Reading the interface of a two-helix minibinder

The target is a bacterial dinitrogenase iron-molybdenum cofactor biosynthesis domain-containing protein: MKIAVTSQNRRNITEHAGKCRKFWIYDIEQNRISGRTLLELPIEQSFHQSPPQQAHPLDTVQVLIAGSMGPGLQQRLAAKGIIALVTAETDPDQAVAAYLQGTLSPRGVACTHDHGHDDAHPHAHDH

The starting design is a 64-residue minibinder: SLMMKRILKEIKEAQEDIQENDERIQDLLDNDSDDYSYLFYLLRQNKVHERYIKKLMKKYKKLA

Here is the predicted structure of the unmutated complex.
């Protein structure tokens, strides 16, 4: 299993997933992290720049975790069977570990309430 | 040392991250973009990079 995490600065989970070009790709074996590799996309292969019908380097992952993500990208990932998760966690290793333990919800801390957290919504921008 | 070489590499990469963000900011301004959420995010990320570079420079000086 492969989990992608947006990390434009290579240290933290970053926002605006559709514009990100750098991702940590975690290899998961027996529900444990076995390694991670930095994936750098060319600018034309960000989700923002690439057509949804084209093959994408991230088509092989099962989960994508980001700090924020527009609804268009969420729909695109869902159409490919990729689980899209938005989190307030900033540490990529902690987010992946929490996902594997079942403690990382699809909307981060907001998934403990029906109306969301941080005054109602995860990110609402369109990309 | 290898540690000092790693620190210099990380400083260079963080400087390149700032340059990439500055180009994106300039593109938004040149196109009169109203995507202020992304603009402010890029500005905040530049602050994160600047703080990280300062932290790395202090670490480098301690090892030198």
């Amino acid at each position: 299993m492969k989990i992608a995490v947006t990390s434009q600065n290579r240290r933290n989970i970053t926002e605006h997933a559709g514009k990100c070009r750098k991702f940590w790709i975690y290899d998961i074996e027996q529900n444990r992290i076995s390694g991670r590799t930095l994936l750098e996309l060319p600018i034309e292969q960000s989700f923002h720049q690439s057509p949804p019908q084209q093959a994408h380097p991230l088509d092989t992952v099962q989960v994508l975790i980001a700090g924020s993500m527009g609804p268009g990208l969420q729909q695109r990932l869902a159409a490919k069977g990729i689980i899209a998760l938005v989190t307030a966690e900033t540490d990529p290793d902690q987010a992946v570990a929490a996902y594997l333990q079942g403690t990382l919800s699809p909307r981060g801390v907001a998934c403990t309430h029906d109306h969301g957290h941080d005054d109602a919504h995860p990110h609402a921008h369109d990309h | 040392s290898l540690m000092m070489k790693r620190i210099l590499k990380e400083i260079k990469e963080a400087q390149e991250d700032i340059q990439e963000n500055d180009e994106r900011i300039q593109d938004l301004l040149d196109n009169d973009s109203d995507d202020y959420s992304y603009l402010f995010y890029l500005l905040r990320q530049n602050k994160v990079h600047e703080r990280y570079i300062k932290k790395l420079m202090k670490k480098y000086k301690k090892l030198a």

The site is mostly loop, including target Q8 to R11, T14 to H16 and R21, with K19 in a helix and K22 in a strand. The binder lays two helices against it, and D35, in the loop between them, forms a salt bridge with target K19. Every structure and binding outcome here is a computational prediction, and none comes from an assay. Each mutant is made from the baseline, the best binder so far, and compared with it.

1. Q: In binder helix 1, E13 forms a salt bridge with target R10, while E20 hydrogen-bonds to target Q8 and pairs with R21. What happens with E to T at both positions 13 and 20? A: The pair is predicted to destabilize the complex greatly, leaving no reliable pose. Threonine is short and neutral, so lost charge pairing is a likely cause, though neither position can be singled out.

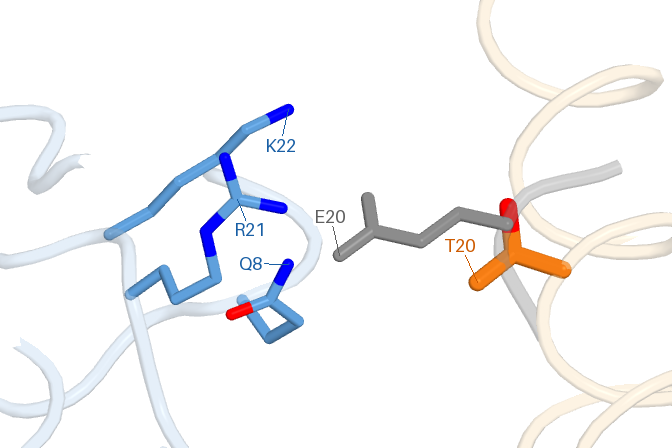
E to T at position 20 near target Q8, R21 and K22, with the old side chain gray, the new one orange and target residues blue. Here and below, any dashes link polar atoms that lie close in one sampled model; a bond that most other predictions lack is treated as absent in the text.

2. Q: Binder D17 pairs with target R10 and K22. Binder R24 hydrogen-bonds to the target K19 backbone but sits near the like-charged R21, and Y41, in helix 2, lies against target E15 and H16, hydrogen-bonding to the E15 backbone. What about D to L at position 17, R to M at 24 and Y to K at 41? A: Strong destabilization is predicted, and the binder finds no convincing placement. Any relief of repulsion at 24 seems outweighed by the combined loss of polar and aromatic contacts.

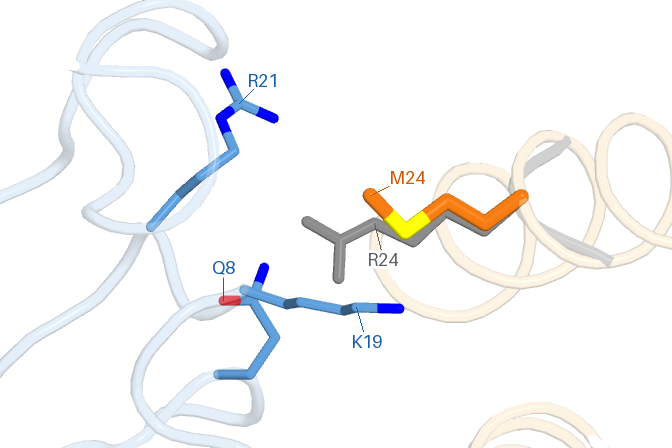
R to M at position 24, overlaid on the baseline pose, with target Q8, K19 and R21.

3. Q: How does D to S at position 17 fare alone, at the contact with target R10 and K22? A: This single substitution is predicted to destabilize the complex severely, and the pose becomes uncertain. Serine is still polar, which suggests that these basic neighbors need a negative charge.

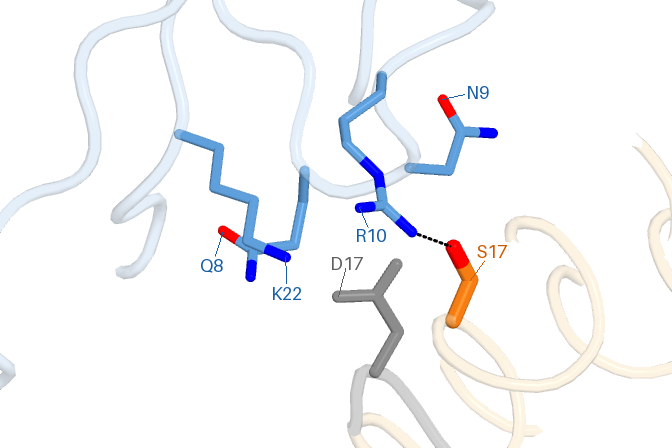
D to S at position 17, with target Q8, N9, R10 and K22.

4. Q: Binder D27 in helix 1 has no lasting target contact. In helix 2, S37 grazes target H16 and H49 rests on target N9. What follows from D to Q at position 27, S to D at 37 and H to E at 49? A: Together they are predicted to stabilize the complex greatly, and this mutant becomes the baseline. Binder E49 hydrogen-bonds to target N9 and forms a salt bridge with R11, while contacts at 27 and 37 stay as they were. The new charge pair is a plausible explanation, but it is not tested alone.

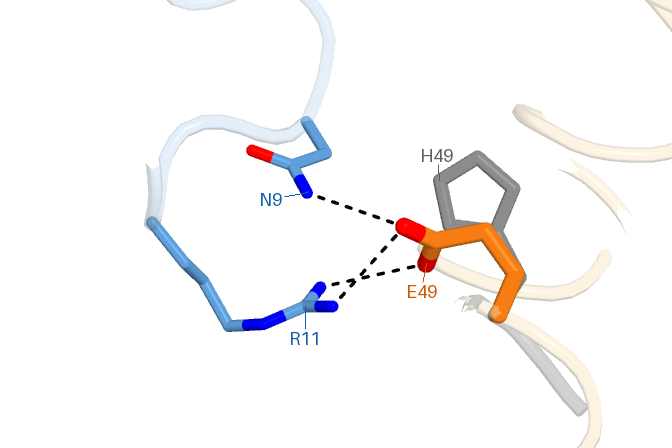
H to E at position 49, with target N9 and R11.

5. Q: Binder Y38, early in helix 2, packs against target H16 and K19. What does Y to L at position 38 do? A: The prediction is a much less stable complex, with no dependable pose. Leucine is hydrophobic, but probably lacks the broad, flat face needed to cover a histidine ring and a lysine's carbon chain.

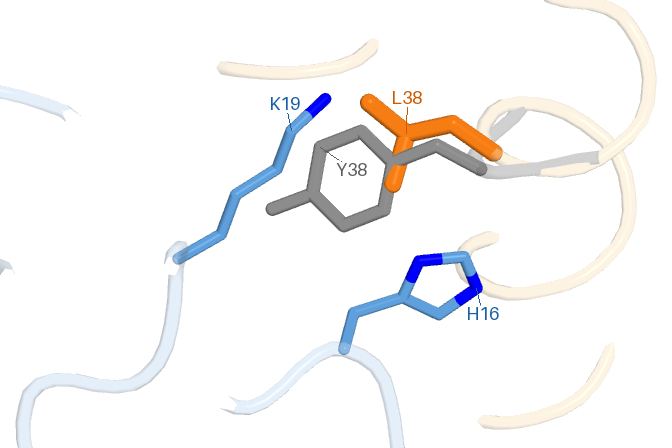
Y to L at position 38, overlaid on the baseline pose, with target H16 and K19.

6. Q: Binder E20 engages target Q8 and R21, E49 engages target N9 and R11, and Y52 in helix 2 lies against target R11. What about E to D at position 20, E to R at 49 and Y to H at 52? A: These are predicted to destabilize the complex sharply, and no clear binding mode remains. A shorter acid, a positive charge facing target R11 and a smaller ring could each contribute.

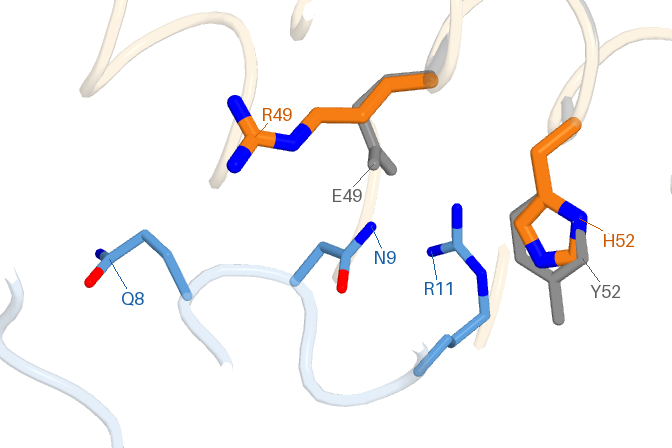
E to R at position 49 and Y to H at 52, overlaid on the baseline pose, with target Q8, N9 and R11.

7. Q: Binder Y41 contacts target E15 and H16, and V48, further along helix 2, brushes target R11. What comes of Y to Q at position 41 with V to Y at 48? A: A large destabilization is predicted. Binder Q41 keeps the packing and the bond to the target E15 backbone, and adds a hydrogen bond to H16, while Y48 only skims target N12. Yet binder E13 loses its salt bridge with target R10, and R24 its bond to target K19. Local gains can evidently come with distant losses, though either substitution could be responsible.

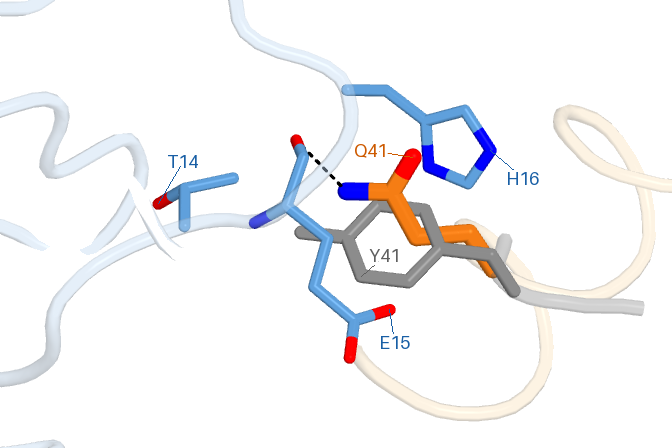
Y to Q at position 41, with target T14, E15 and H16.

8. Q: Binder E13 packs and pairs with target R10, Q45 in helix 2 lightly touches target N9 and T14, and Y52 covers target R11. How do E to V at position 13, Q to I at 45 and Y to K at 52 fare? A: The set is predicted to destabilize the complex heavily, without a trustworthy pose. Removing an acid and adding a base beside target arginines seems a poor match, although the effects cannot be separated.

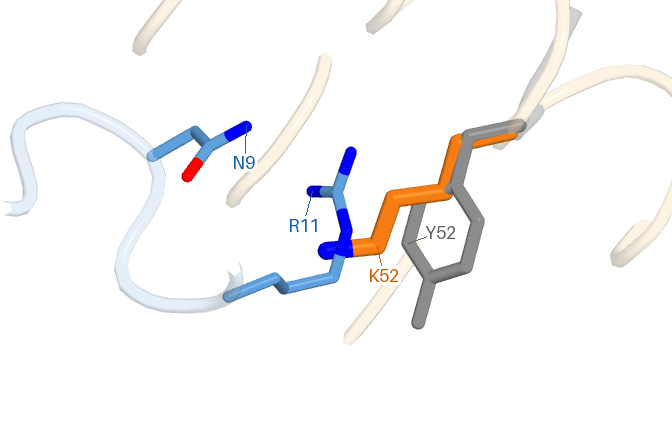
Y to K at position 52, overlaid on the baseline pose, with target N9 and R11.

9. Q: Binder Y38 rests on target H16 and K19, V48 grazes target R11, and E49 bonds to target N9 and R11. What about Y to D at position 38, V to T at 48 and E to D at 49? A: Predicted stability falls steeply, and the placement is unresolved. Losing the ring at 38 may be enough, as with leucine, so this says little about the shorter acid at 49.

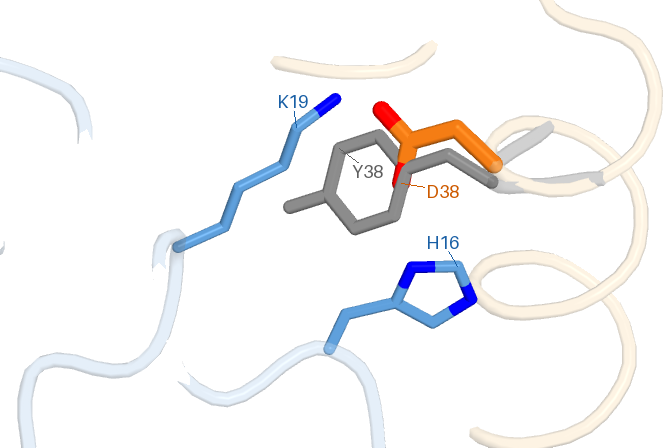
Y to D at position 38, overlaid on the baseline pose, with target H16 and K19.

10. Q: Binder E20 sits against target Q8 and R21. What is the effect of E to R at position 20 alone? A: The reversal is predicted to destabilize the complex drastically, with no credible pose. It probably turns attraction to target R21 into repulsion.

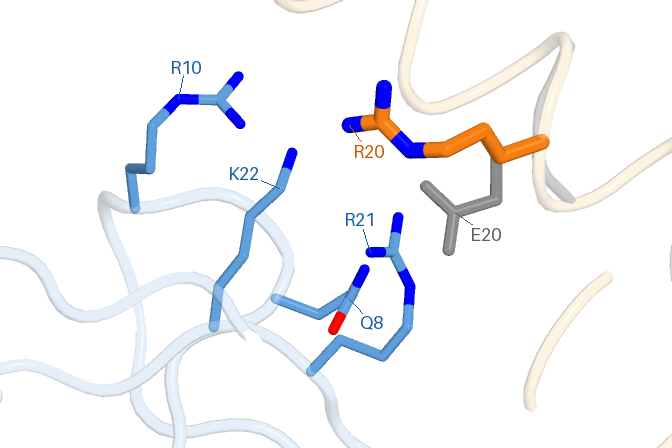
E to R at position 20, overlaid on the baseline pose, with target Q8, R10, R21 and K22.

11. Q: Binder Y41 packs against target E15 and H16 and hydrogen-bonds to the E15 backbone. What does Y to F at position 41 change? A: It is predicted to destabilize the complex. The backbone bond disappears and the pose shifts, putting F41 against target T14, H16, K19 and C20. Binder D35 gains a hydrogen bond to target H48, but binder E13, E20 and R24 lose their bonds to target R10, Q8 and K19, respectively. The tyrosine hydroxyl may help hold the binder in register.

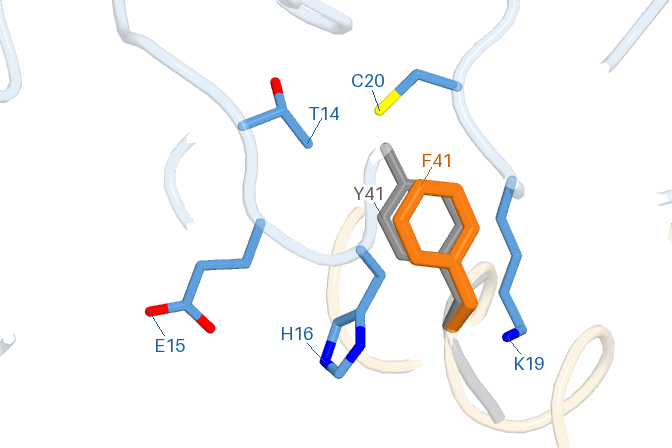
Y to F at position 41, with the baseline overlaid on the mutant's pose, near target T14, E15, H16, K19 and C20.

12. Q: Binder E20 and E49 pair with target R21 and R11 and hydrogen-bond to Q8 and N9, respectively. What about E to M at position 20 with E to L at 49? A: Major destabilization is predicted, and the binder has no settled position. Hydrophobic side chains cannot make these polar bonds, which likely explains the joint effect.

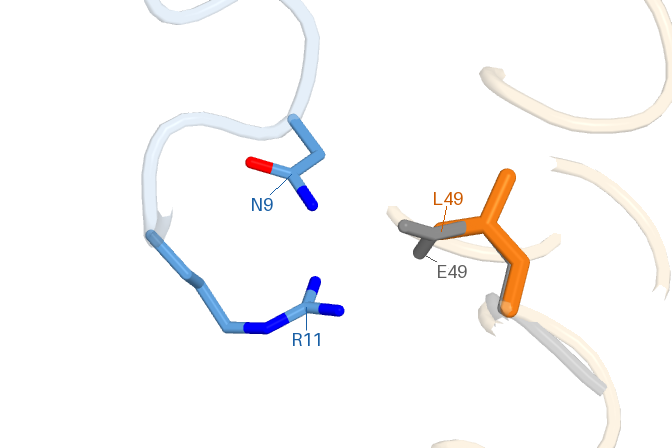
E to L at position 49, overlaid on the baseline pose, with target N9 and R11.

13. Q: Binder A14 in helix 1 just reaches target R10, Q45 skims target N9 and T14, and E49 engages target N9 and R11. What follows from A to I at position 14, Q to K at 45 and E to N at 49? A: This mutant is predicted to destabilize the complex substantially. The pose moves, leaving K45 and N49 without stable contacts and I14 grazing target R11. Binder D17 trades target K22 for R11, and E20 picks up target K22. Binder E13 loses its salt bridge and Y41 its backbone bond. The rearranged pairs apparently fail to compensate.

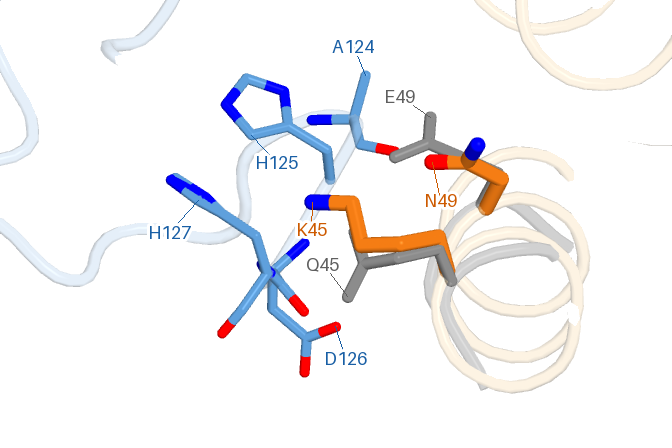
E to N at position 49 and Q to K at 45, with the baseline overlaid on the mutant's pose, near target A124, H125, D126 and H127.

14. Q: Binder A14 makes only glancing contact with target R10. How does A to Q at position 14 fare? A: The complex is predicted to be destabilized. Binder Q14 gains a hydrogen bond to target R11, while binder R44 in helix 2 loses its salt bridge with target E15. A larger residue may fit poorly here, but the contacts do not settle the cause.

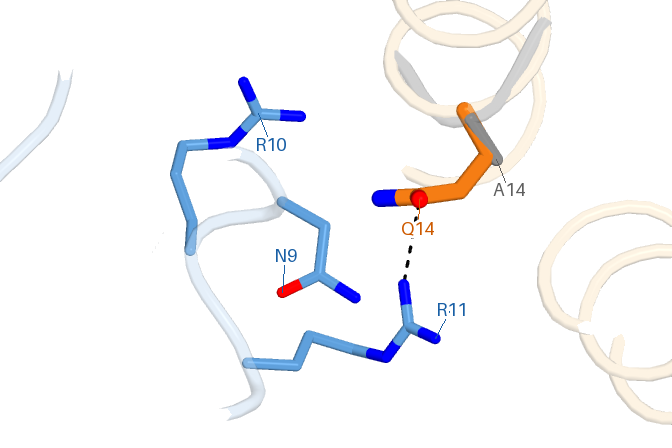
A to Q at position 14, with the baseline overlaid on the mutant's pose, near target N9, R10 and R11.

15. Q: Binder E23 and L28, in helix 1, make no persistent target contact. What do E to F at position 23 and L to I at 28 do? A: They are predicted to stabilize the complex, and both join the baseline. Neither new residue holds a target contact, and the salt bridge from binder R44 to target E15 is lost. The contacts do not explain this gain.

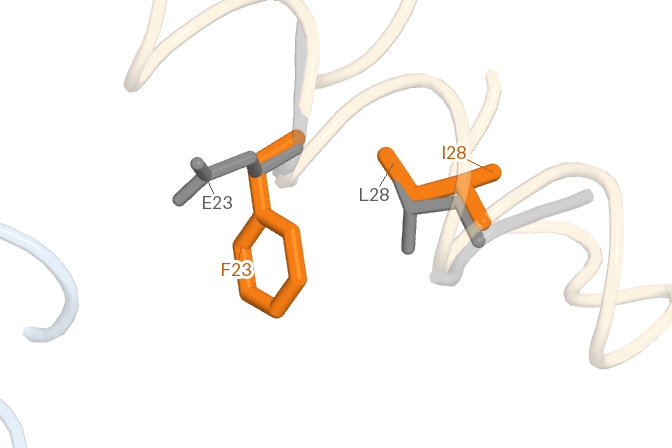
E to F at position 23 and L to I at 28, with no target residue near enough to draw.

16. Q: Binder D17 still pairs with target R10 and K22. What does D to S at position 17 do in this baseline? A: Again it is predicted to destabilize the complex severely. This time there is a pose to inspect, in which S17 merely brushes target N9 and the salt bridges are gone. That supports the inferred need for an acid.

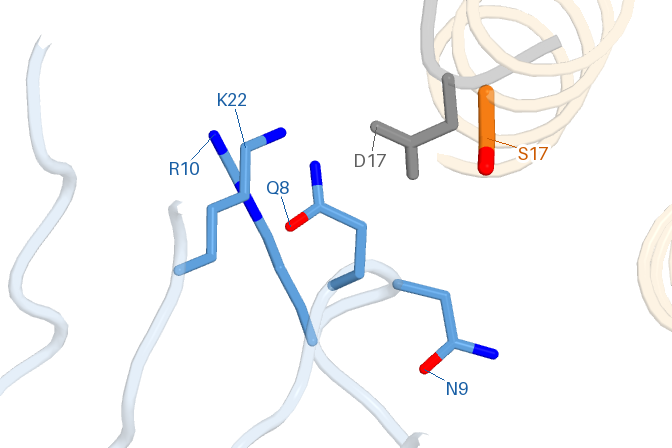
D to S at position 17, with target Q8, N9, R10 and K22.

17. Q: Binder Y38 lies on target H16 and K19. What about Y to W at position 38? A: Tryptophan is predicted to stabilize the complex and is carried forward. It packs against the same target residues, probably covering them more fully. A preference for a broad aromatic face also fits the leucine and aspartate mutants.

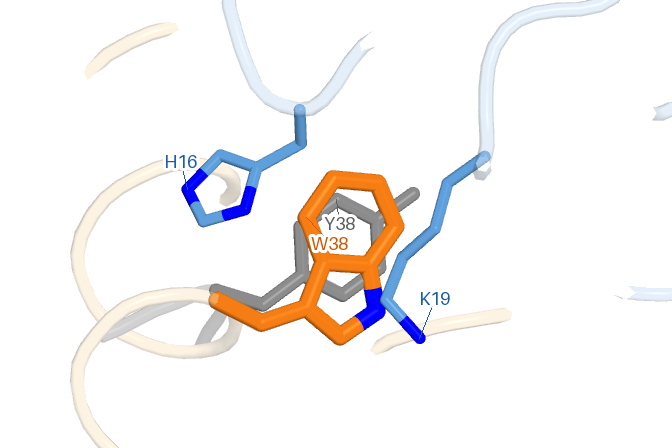
Y to W at position 38, with target H16 and K19.

18. Q: Binder Y41 still contacts target H16 and bonds to the E15 backbone. How does Y to F at position 41 fare alongside W38? A: Here the predicted destabilization is large. Binder F41 packs against target T14, E15 and H16, and R44 regains its salt bridge with target E15, but the backbone hydrogen bond is missing. Together with the glutamine mutant, this suggests that ring and hydroxyl both matter, although glutamine was not tested alone.

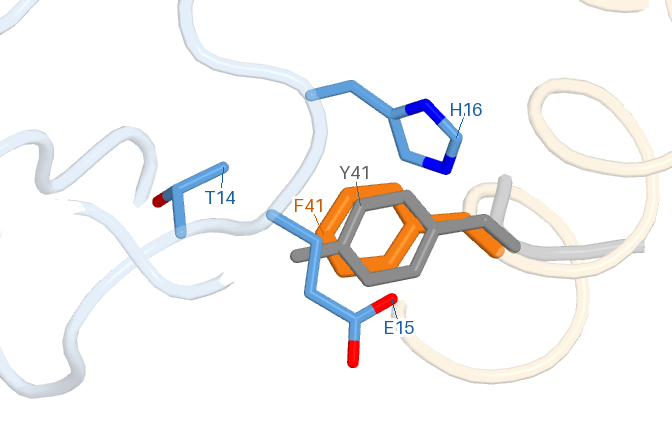
Y to F at position 41, with target T14, E15 and H16.

The best design overall is mutant 17, which carries F23, Q27, I28, D37, W38 and E49: SLMMKRILKEIKEAQEDIQENDFRIQQILDNDSDDYDWLFYLLRQNKVEERYIKKLMKKYKKLA

It is predicted to form a far more stable complex than the starting design, with a confidently modelled interface.

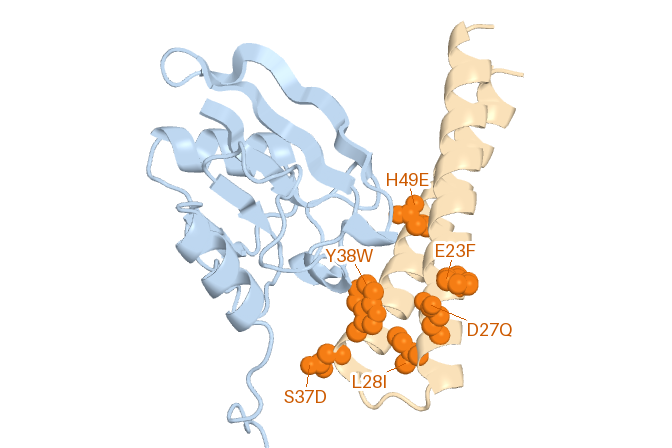
The final complex, with the target pale blue, the binder pale orange and side chains that differ from the start as orange spheres.

What does this target want from a binder? The predictions favor acids facing its basic residues. The clearest cases are binder D17 at target R10 and K22, and E20 at target Q8 and R21. Binder E13 at target R10 and E49 at target N9 and R11 fit the pattern, though they are only changed in combination.

The predictions also favor a large aromatic at binder position 38, with tryptophan the best tried against target H16 and K19, and tyrosine at 41 to pack while bonding to the target E15 backbone. Binder Y52 on target R11, and R24 and D35 at target K19, complete the modelled interface, but their individual worth is untested.

Avoid neutralizing or reversing the interface acids, removing the ring at 38 or dropping the hydroxyl at 41, and be wary of enlarging binder A14. An added hydrogen bond or salt bridge does not by itself mean better predicted binding.